Substitutions in an antibody Fv directed at a Pab87-related domain

The target is a bacterial protein containing a peptidase S12 Pab87-related C-terminal domain, and the sequence used here may represent just one domain of it. The site is built mostly from loops, with contributions from strands and a short stretch of helix, and it mixes hydrophobic, polar and charged side chains.

Target sequence: MGTLLGFDYSKPPASPAPASKNSAYLGRYTNDFFGEISVVEKEGGLAIIQGPKKMTFAMKHYDRDTFTYETEGENAVGRSGITFTIGPDGKATQVLVENLNVRGEGAFKRVPDQK

Starting antibody Fv, comprising VH and VL: VH: QVQLPESGPRLVKPSETLSLTCSVSGESISNFYAIWTWIRQHPGKGLEWIGNINGLGGAYYSPSLKTRLTISIDTSKNQFYLRLNSATAADTAVYYCARIIPVKDEETGLKVLKEVWGQGTTVTVSS VL: DIVMTQSPLSLPVTPGEPASISCRSSQSLVYSNGGSRLDWYLQKPGQSPQLLIYLASNRASGVPDRFSGSGSGTYFTLKISRVEAEDVGVYYCMQYLQKPYTFGQGTKVEIK

The two are predicted to dock like this:
């Protein structure tokens, strides 16, 4: 499989490690190139929201802190990975969105929640 | 189909500002997944990446040019721009704009890159 | 800056025969999960560059299967299994692991 970012999600992992609680992943994430994306809870699962038109995609758990989503429309690139880096407090500090990482721009840092 | 003609003055005097426009047709420049880029080709030499911008105005610049360089976008005109201050003879080149977008190949199902380049515009920096 | 060095700089070829171009980077181009951020371009005479190969080994849309890319890390090869007259032009490798993205100096392929 020729993927832009190298991983083939068509096969399930043999023994998937469990995800963290949904609350670990929720929030806003930003980078200087793509701006802001969001991970939200929707219908008991997680969804990723991308772009100014708020394109919303259901996230499917794959293994530990990695999820996938199915890209859609004329810009579809198939199933893409979403991998979180978990910090010492058990909350994500970064998310890597594989289909946005074509030129190395797919890592987004978590925006602190308002206090 | 997507087309990317470059335009601007062919002759720029030293110390003046080099300004170019890339006019995009066949696609909205606001496409979230598209990367809009400027590249130049020096006479008798190879290609040099100048910088990238996306539809939201997020941009990266070549560090060697960053202090003189602005890349900007106007979504209402479907155009993006190159502005290079304090031009010198070293800035003489053919300037290209390009779009890079990842897509799924309908025949194979594989992720592929699609690139479209403009035809190039020659800018000479000379008195 | 990552320096990209191509060899040879000039490559006269006979139609029907294979051709090979190498590209060496001054540091590893491997990104997360093992992929190499290396593309190959062809600029035919009088034309803009066109993408041939991305991520070291993947052919771009519409590129004939006589073109193949291989390599990882710091050393990469573009091969043309049987050169055709339409394959003349200047071939460039480019890294996009880190900014500034940098090109090799080019390899001019021409029919001898």
């Amino acid at each position: 499989m020729g993927t832009l970012l190298g991983f083939d999600y068509s096969k399930p992992p043999a023994s998937p490690a469990p995800a963290s609680k949904n609350s670990a992943y929720l929030g806003r994430y930003t980078n200087d190139f793509f701006g802001e994306i969001s991970v939200v809870e929707k219908e008991g699962g997680l969804a990723i929201i991308q772009g100014p038109k708020k394109m919303t995609f259901a996230m499917k758990h794959y293994d530990r802190d990695t999820f996938t989503y199915e890209t859609e429309g004329e810009n579809a690139v198939g199933r893409s990975g979403i991998t979180f880096t978990i910090g010492p407090d058990g909350k994500a500090t970064q998310v890597l969105v594989e289909n946005l990482n074509v030129r190395g721009e797919g890592a987004f840092k978590r925006v602190p929640d308002q206090k | 189909q997507v087309q990317l003609p470059e335009s601007g003055p062919r002759l720029v005097k030293p110390s003046e500002t080099l300004s170019l426009t890339c006019s995009v047709s066949g696609e909205s420049i606001s496409n979230f997944y598209a990367i809009w880029t400027w590249i130049r080709q020096h006479p008798g030499k190879g290609l040099e990446w100048i910088g990238n911008i996306n539809g939201l105005g997020g941009a990266y610049y070549s560090p060697s040019l960053k202090t003189r360089l602005t890349i900007s976008i106007d979504t209402s005109k479907n155009q993006f721009y190159l502005r290079l201050n304090s031009a010198t003879a070293a800035d003489t080149a053919v300037y290209y704009c390009a779009r890079i977008i990842p897509v799924k190949d309908e025949e194979t199902g594989l992720k592929v890159l699609k690139e479209v380049w403009g035809q190039g515009t020659t800018v000479t920096v000379s008195s | 800056d990552i320096v990209m060095t191509q060899s040879p700089l000039s490559l006269p070829v006979t139609p029907g025969e294979p051709a090979s171009i190498s590209c060496r980077s001054s540091q590893s181009l491997v990104y997360s999960n093992g992929g190499s951020r290396l593309d190959w371009y062809l600029q035919k005479p009088g034309q803009s560059p066109q993408l041939l190969i991305y991520l070291a080994s993947n052919r771009a849309s519409g590129v004939p299967d006589r073109f193949s890319g291989s390599g990882s890390g710091t050393y990469f090869t573009l091969k043309i299994s049987r050169v055709e007259a339409e394959d003349v032009g200047v071939y460039y490798c480019m890294q996009y692991l880190q900014k500034p993205y940098t090109f090799g100096q080019g390899t001019k392929v021409e029919i001898k």

Antibody residues carry the prefix H: or L: for the heavy or light chain and are numbered sequentially along each; target residues have no prefix. Each step compares one substitution with the parent, the best design up to that point. All structures and effects on binding are computed, and none has been tested by experiment.

The first step is H:N52D in CDR-H2, where the asparagine rests against target Phe33. The variant is predicted to keep about the affinity of the parent, which stays in place. The aspartate retains Phe33 and forms a salt bridge with Arg103, while H:Lys111 pairs with Glu98. However, H:Glu115 and L:Asp39 lose their own bridges to Arg103, so the new charge probably just redistributes the ionic interactions.

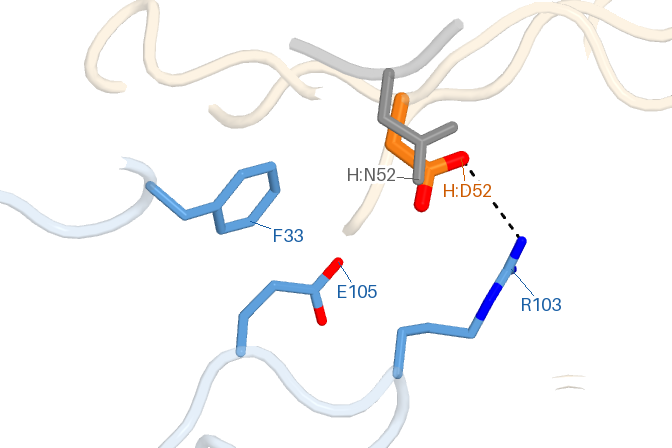
H:N52D near target Phe33, Arg103 and Glu105, with the old side chain gray, the new one orange and target residues blue. Throughout, dashed lines are the polar contacts of just the one model drawn; the discussion ignores those that don't recur across predictions.

H:F32S changes a CDR-H1 phenylalanine whose ring lies among target Phe34, Gln50, Gly51, Met55 and Leu100. Binding drops sharply, according to the model, and the parent is retained. The variant cannot be placed reliably on the target, so its contacts are unknown. Serine is presumably unable to replace the broad face of the ring in this largely nonpolar patch.

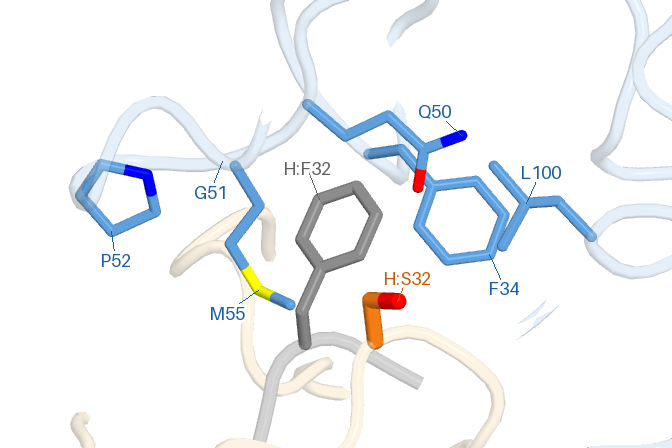
H:F32S with target Phe34, Gln50, Gly51, Pro52, Met55 and Leu100.

H:N54S alters a CDR-H2 asparagine that touches target Phe33 and hydrogen bonds to its backbone. Under this substitution the interface is expected to become stronger, and the variant becomes the parent. Serine makes the same interactions, so the contacts alone do not explain the gain. A smaller side chain may supply the hydrogen bond with less crowding.

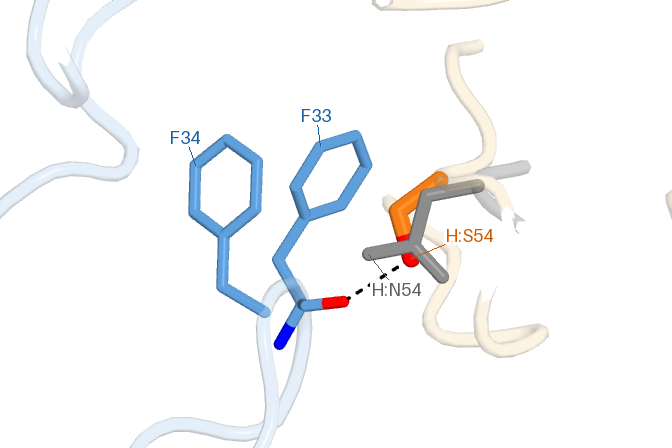
H:N54S beside target Phe33 and Phe34.

In CDR-L3, L:M94S replaces a methionine that only grazes target Arg103. The change appears inconsequential for predicted binding and is not carried forward. Serine has no persistent contact with the target, which suggests that the methionine's marginal one contributes little.

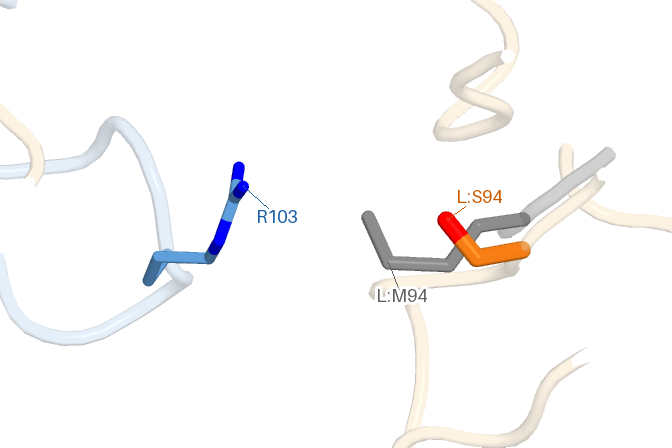
L:M94S with target Arg103.

In the same loop, L:Y96W enlarges an aromatic residue lying against target Arg103. The variant should, by calculation, roughly match the affinity of the parent, which is kept. Tryptophan stays against Arg103 and also reaches Leu4 and Val102, but L:Arg37 loses its hydrogen bond to the Asn101 backbone. The added nonpolar contact and the lost polar one may cancel.

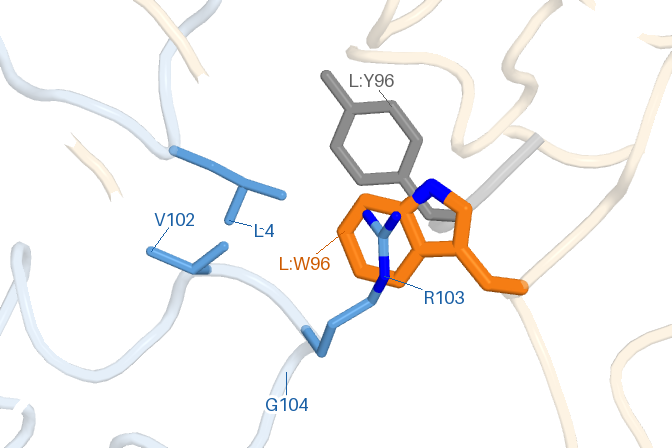
L:Y96W among target Leu4, Val102, Arg103 and Gly104.

L:L55I exchanges a CDR-L2 leucine in contact with target Leu4 for its isomer. Modeled binding holds steady, and the parent is unchanged. Isoleucine merely brushes Leu4 and Leu5, so a close fit between this position and the target's N-terminal segment seems to matter little.

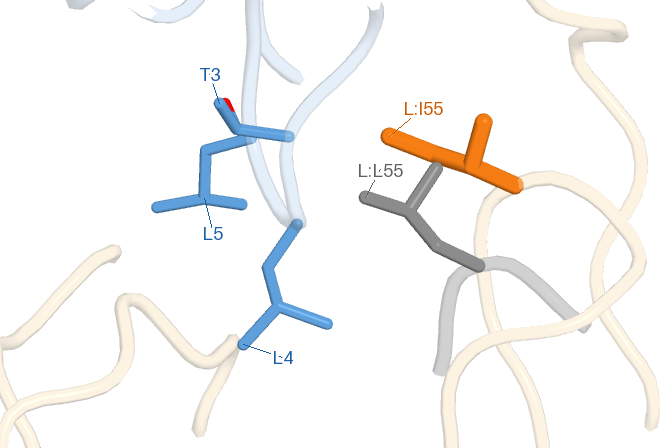
L:L55I near target Thr3, Leu4 and Leu5.

H:N52F returns to the asparagine beside target Phe33, this time introducing an aromatic ring. The interface is predicted to weaken, and asparagine stays. Phenylalanine touches both Phe33 and Arg103, showing that wider contact need not be favorable. Since aspartate is tolerated here, the likely difficulty is placing a bulky, nonpolar group in a space suited to a small polar one.

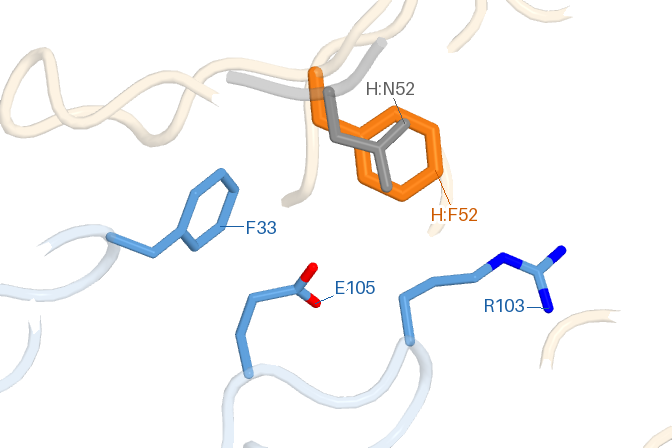
H:N52F with target Phe33, Arg103 and Glu105.

L:D39E adds a methylene group to the CDR-L1 aspartate that forms a salt bridge with target Arg103. It appears beneficial to computed binding and enters the parent. Glutamate preserves the bridge. Elsewhere, L:Asn58 gains contact with Gly2 and a hydrogen bond to the Thr3 backbone, while H:Lys104 loses contact with Val77. The longer acid may meet the arginine with better geometry, although the changes elsewhere could also contribute.

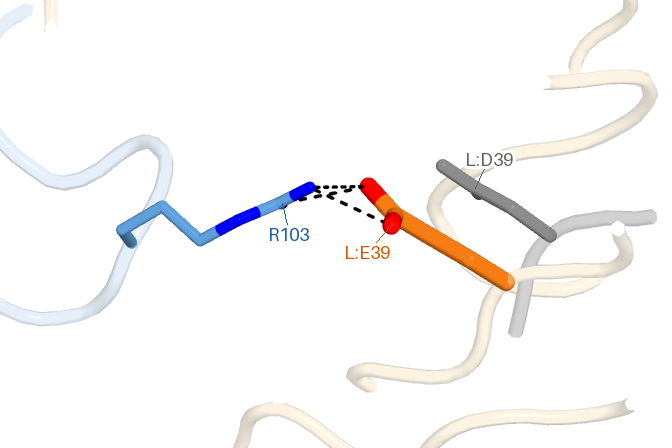
L:D39E with target Arg103.

In CDR-H3, H:K111Q replaces a lysine that leans on target Val77. The variant is predicted to gain affinity and becomes the parent. Glutamine touches Leu4 and Val77 and hydrogen bonds to the backbone at Leu4, Val77 and Arg79. In addition, H:Lys104 regains Val77 and L:Tyr31 hydrogen bonds to Asn101. An amide can both donate and accept hydrogen bonds, whereas the lysine amino group only donates, which probably makes glutamine the better partner for exposed loop backbone.

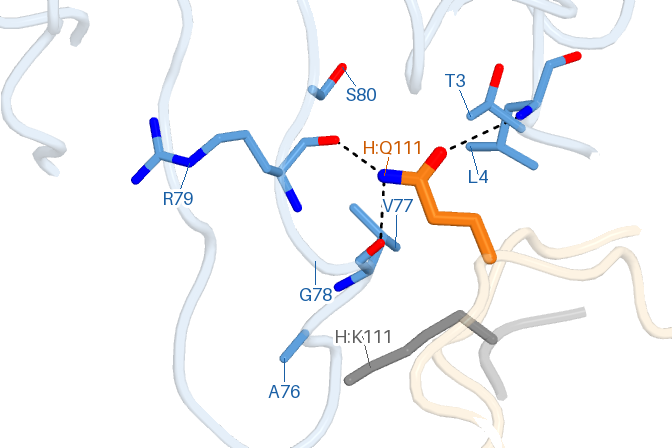
H:K111Q among target Leu4, Val77, Gly78, Arg79 and Ser80.

H:I53Y puts a large ring at a CDR-H2 position where isoleucine has only glancing contact with target Phe33. Binding falls steeply in the model, and the substitution is dropped. Tyrosine finds no lasting partner on the target, and the antibody shifts. H:Phe32 leaves Phe34, Gly51 and Leu100 and meets Phe57, while H:Tyr33 reaches Thr71 and hydrogen bonds to the Glu72 backbone. The cost is probably indirect, with the added bulk displacing the neighboring CDR-H1.

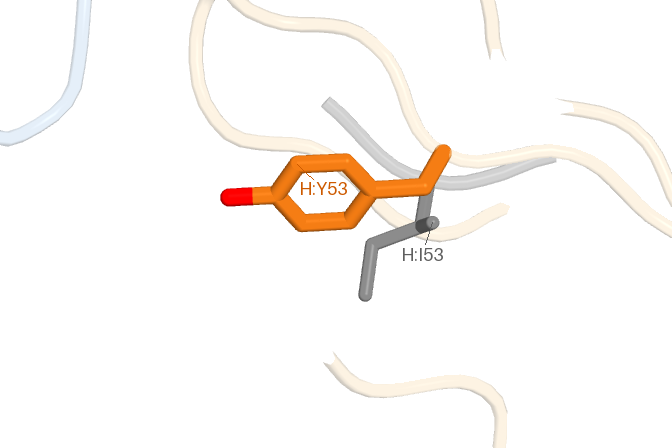
H:I53Y, with the old binder superimposed on the new pose and no target residue near enough to be drawn.

H:L110F changes a CDR-H3 leucine that touches target Met1. The interface is expected to become neither stronger nor weaker, so the parent stands. Phenylalanine makes no consistent target contact, and a backbone hydrogen bond between H:Lys104 and Ala76 disappears. Neither that bond nor the contact with the end of the target chain seems to carry much weight.

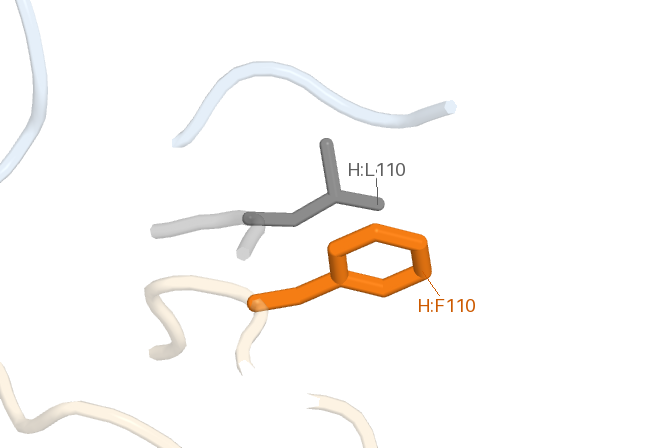
H:L110F, with the old binder superimposed on the new pose and no target residue within drawing distance.

H:F32V places a small, branched hydrophobic residue where the phenylalanine meets target Phe34, Gln50, Gly51, Met55 and Leu100. This appears detrimental to predicted binding and is not kept. Valine touches only Pro52, and H:Tyr33 loses a hydrogen bond to Gln50. Hydrophobic character alone seems insufficient without the ring's ability to span the patch.

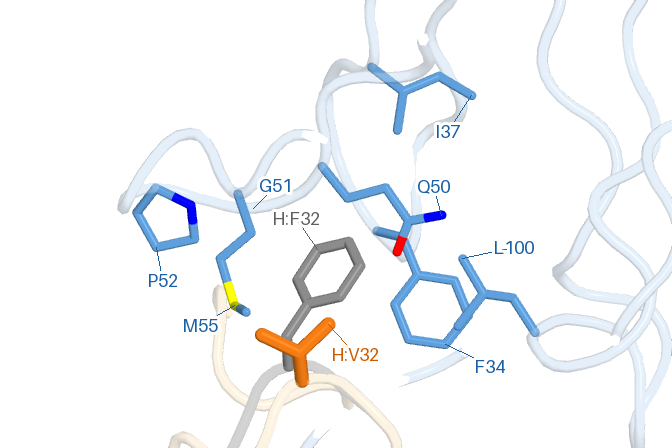
H:F32V with target Phe34, Gln50, Gly51, Pro52, Met55 and Leu100.

In CDR-H2, H:L56I alters a leucine that sits against target Pro52. The variant is computed to gain affinity and takes over as the parent. Isoleucine keeps Pro52 and adds Phe34, although the backbone bond from H:Lys104 to Ala76 and the contact of L:Leu55 with Leu4 are lost. Moving the branch closer to the main chain probably gives a better fit against the proline and phenylalanine rings.

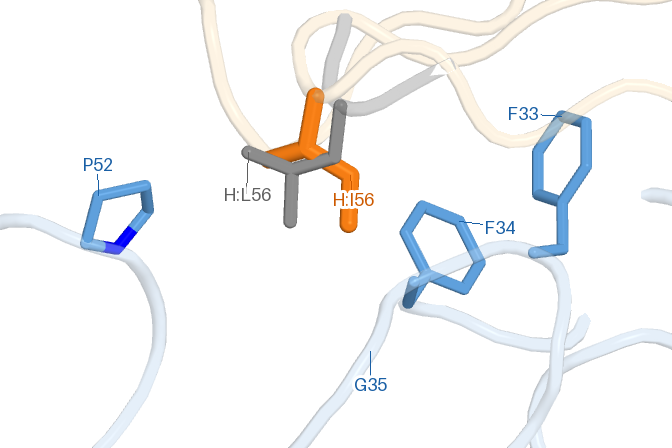
H:L56I beside target Phe33, Phe34, Gly35 and Pro52.

H:P102R replaces a CDR-H3 proline nestled among target Leu5, Val77, Asn99 and Val102. Binding declines, according to the model, and proline is retained. Arginine keeps these neighbors except Val77 and hydrogen bonds to the backbone of Glu98 and Asn101. Among the accompanying changes, H:Ile35 trades Arg103 for Glu105, H:Tyr60 loses Glu105, and H:Gln111 loses its bond to Arg79. The new hydrogen bonds apparently do not repay this disturbance or the loss of a compact, rigid residue.

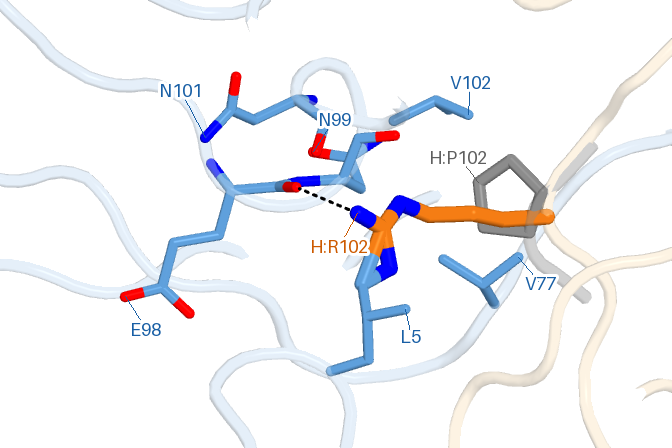
H:P102R among target Leu5, Val77, Glu98, Asn99, Asn101 and Val102.

H:F32M substitutes a long, flexible hydrophobic chain for the ring that contacts target Phe34, Gln50, Gly51, Met55 and Leu100. The interface is predicted to become much weaker, and the parent remains. Methionine keeps only Gln50, while H:Tyr33 loses both its hydrogen bond to Gln50 and its contact with Met55. The patch seems to need a flat, rigid shape, which may also help position the adjacent tyrosine.

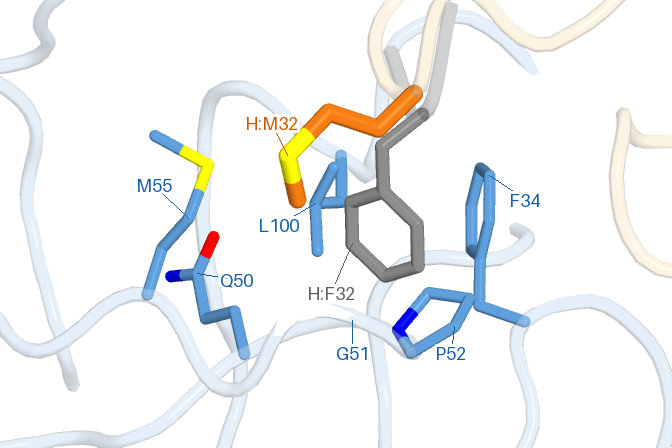
H:F32M with target Phe34, Gln50, Gly51, Pro52, Met55 and Leu100.

H:N52V exchanges the asparagine next to target Phe33 for a nonpolar residue of similar size. It appears strongly detrimental to modeled binding and is discarded. Valine still touches Phe33, and H:Phe32 gains Pro52, but H:Ser54 loses contact with Phe34 and H:Gln111 loses its bond to the Arg79 backbone. Together with the aspartate and phenylalanine results, this suggests that polarity matters here. Branching near the main chain may also strain the loop.

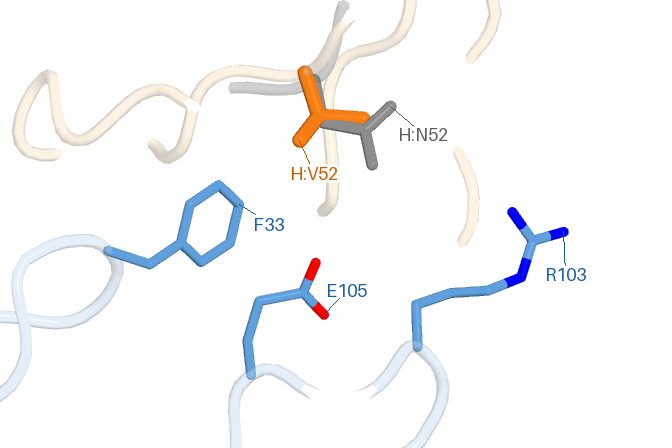
H:N52V with target Phe33, Arg103 and Glu105.

H:F32Y adds a hydroxyl group to the ring lying among target Phe34, Gln50, Gly51, Met55 and Leu100. The variant is expected to keep about the parent's affinity and is not adopted. Tyrosine preserves all those contacts and hydrogen bonds to the Phe34 backbone. H:Lys104 recovers its backbone bond with Ala76, while L:Tyr41 loses a hydrogen bond to Arg103. The aromatic ring appears to be the essential feature, and the hydroxyl's new bond may only repay the cost of removing it from water.

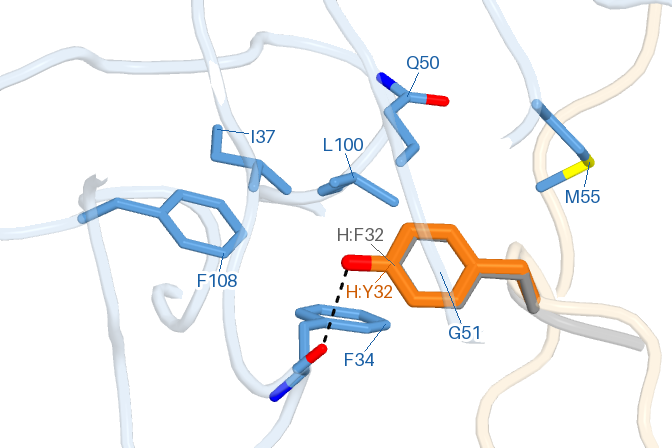
H:F32Y with target Phe34, Ile37, Gln50, Gly51, Met55, Leu100 and Phe108.

The best design overall carries H:N54S + H:L56I + H:K111Q + L:D39E and is predicted to bind far better than the starting antibody, with a confidently modeled interface.

Final sequence: VH: QVQLPESGPRLVKPSETLSLTCSVSGESISNFYAIWTWIRQHPGKGLEWIGNISGIGGAYYSPSLKTRLTISIDTSKNQFYLRLNSATAADTAVYYCARIIPVKDEETGLQVLKEVWGQGTTVTVSS VL: DIVMTQSPLSLPVTPGEPASISCRSSQSLVYSNGGSRLEWYLQKPGQSPQLLIYLASNRASGVPDRFSGSGSGTYFTLKISRVEAEDVGVYYCMQYLQKPYTFGQGTKVEIK

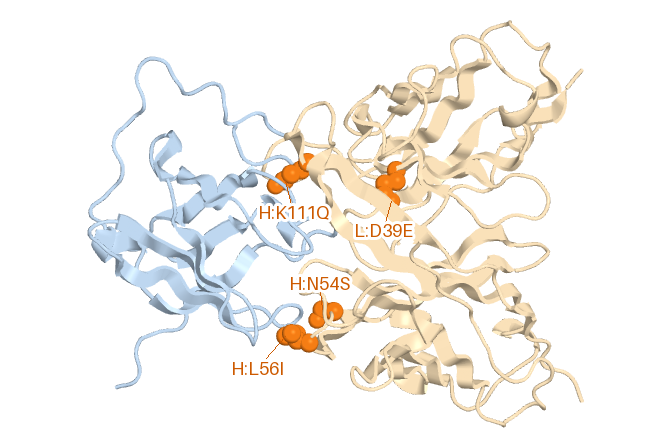
The whole final complex, with the target pale blue, the binder pale orange and side chains that differ from the start shown as orange spheres.

Against this target, the predictions favor an aromatic ring, phenylalanine or tyrosine, at H:32 to cover the patch formed by Phe34, Gln50, Gly51, Met55 and Leu100. Beside target Phe33 they favor small polar residues, with asparagine or aspartate at H:52 and serine at H:54, while isoleucine at H:56 fits against Phe34 and Pro52. Target Arg103 is best met by glutamate at L:39, alongside H:Glu115 and an aromatic residue at L:96. Around target Val77, the preferred residues are a compact proline at H:102 and a glutamine at H:111 that can hydrogen bond to the backbone.

The substitutions tried at L:55, L:94, L:96 and H:110 offer no clear predicted benefit, nor does a further acid at H:52. The models argue against removing the ring at H:32, making H:52 hydrophobic, or introducing a bulky residue such as tyrosine at H:53 or arginine at H:102. They favor modest adjustments of length, branching and hydrogen bonding that leave the aromatic anchor and the salt bridges to Arg103 in place.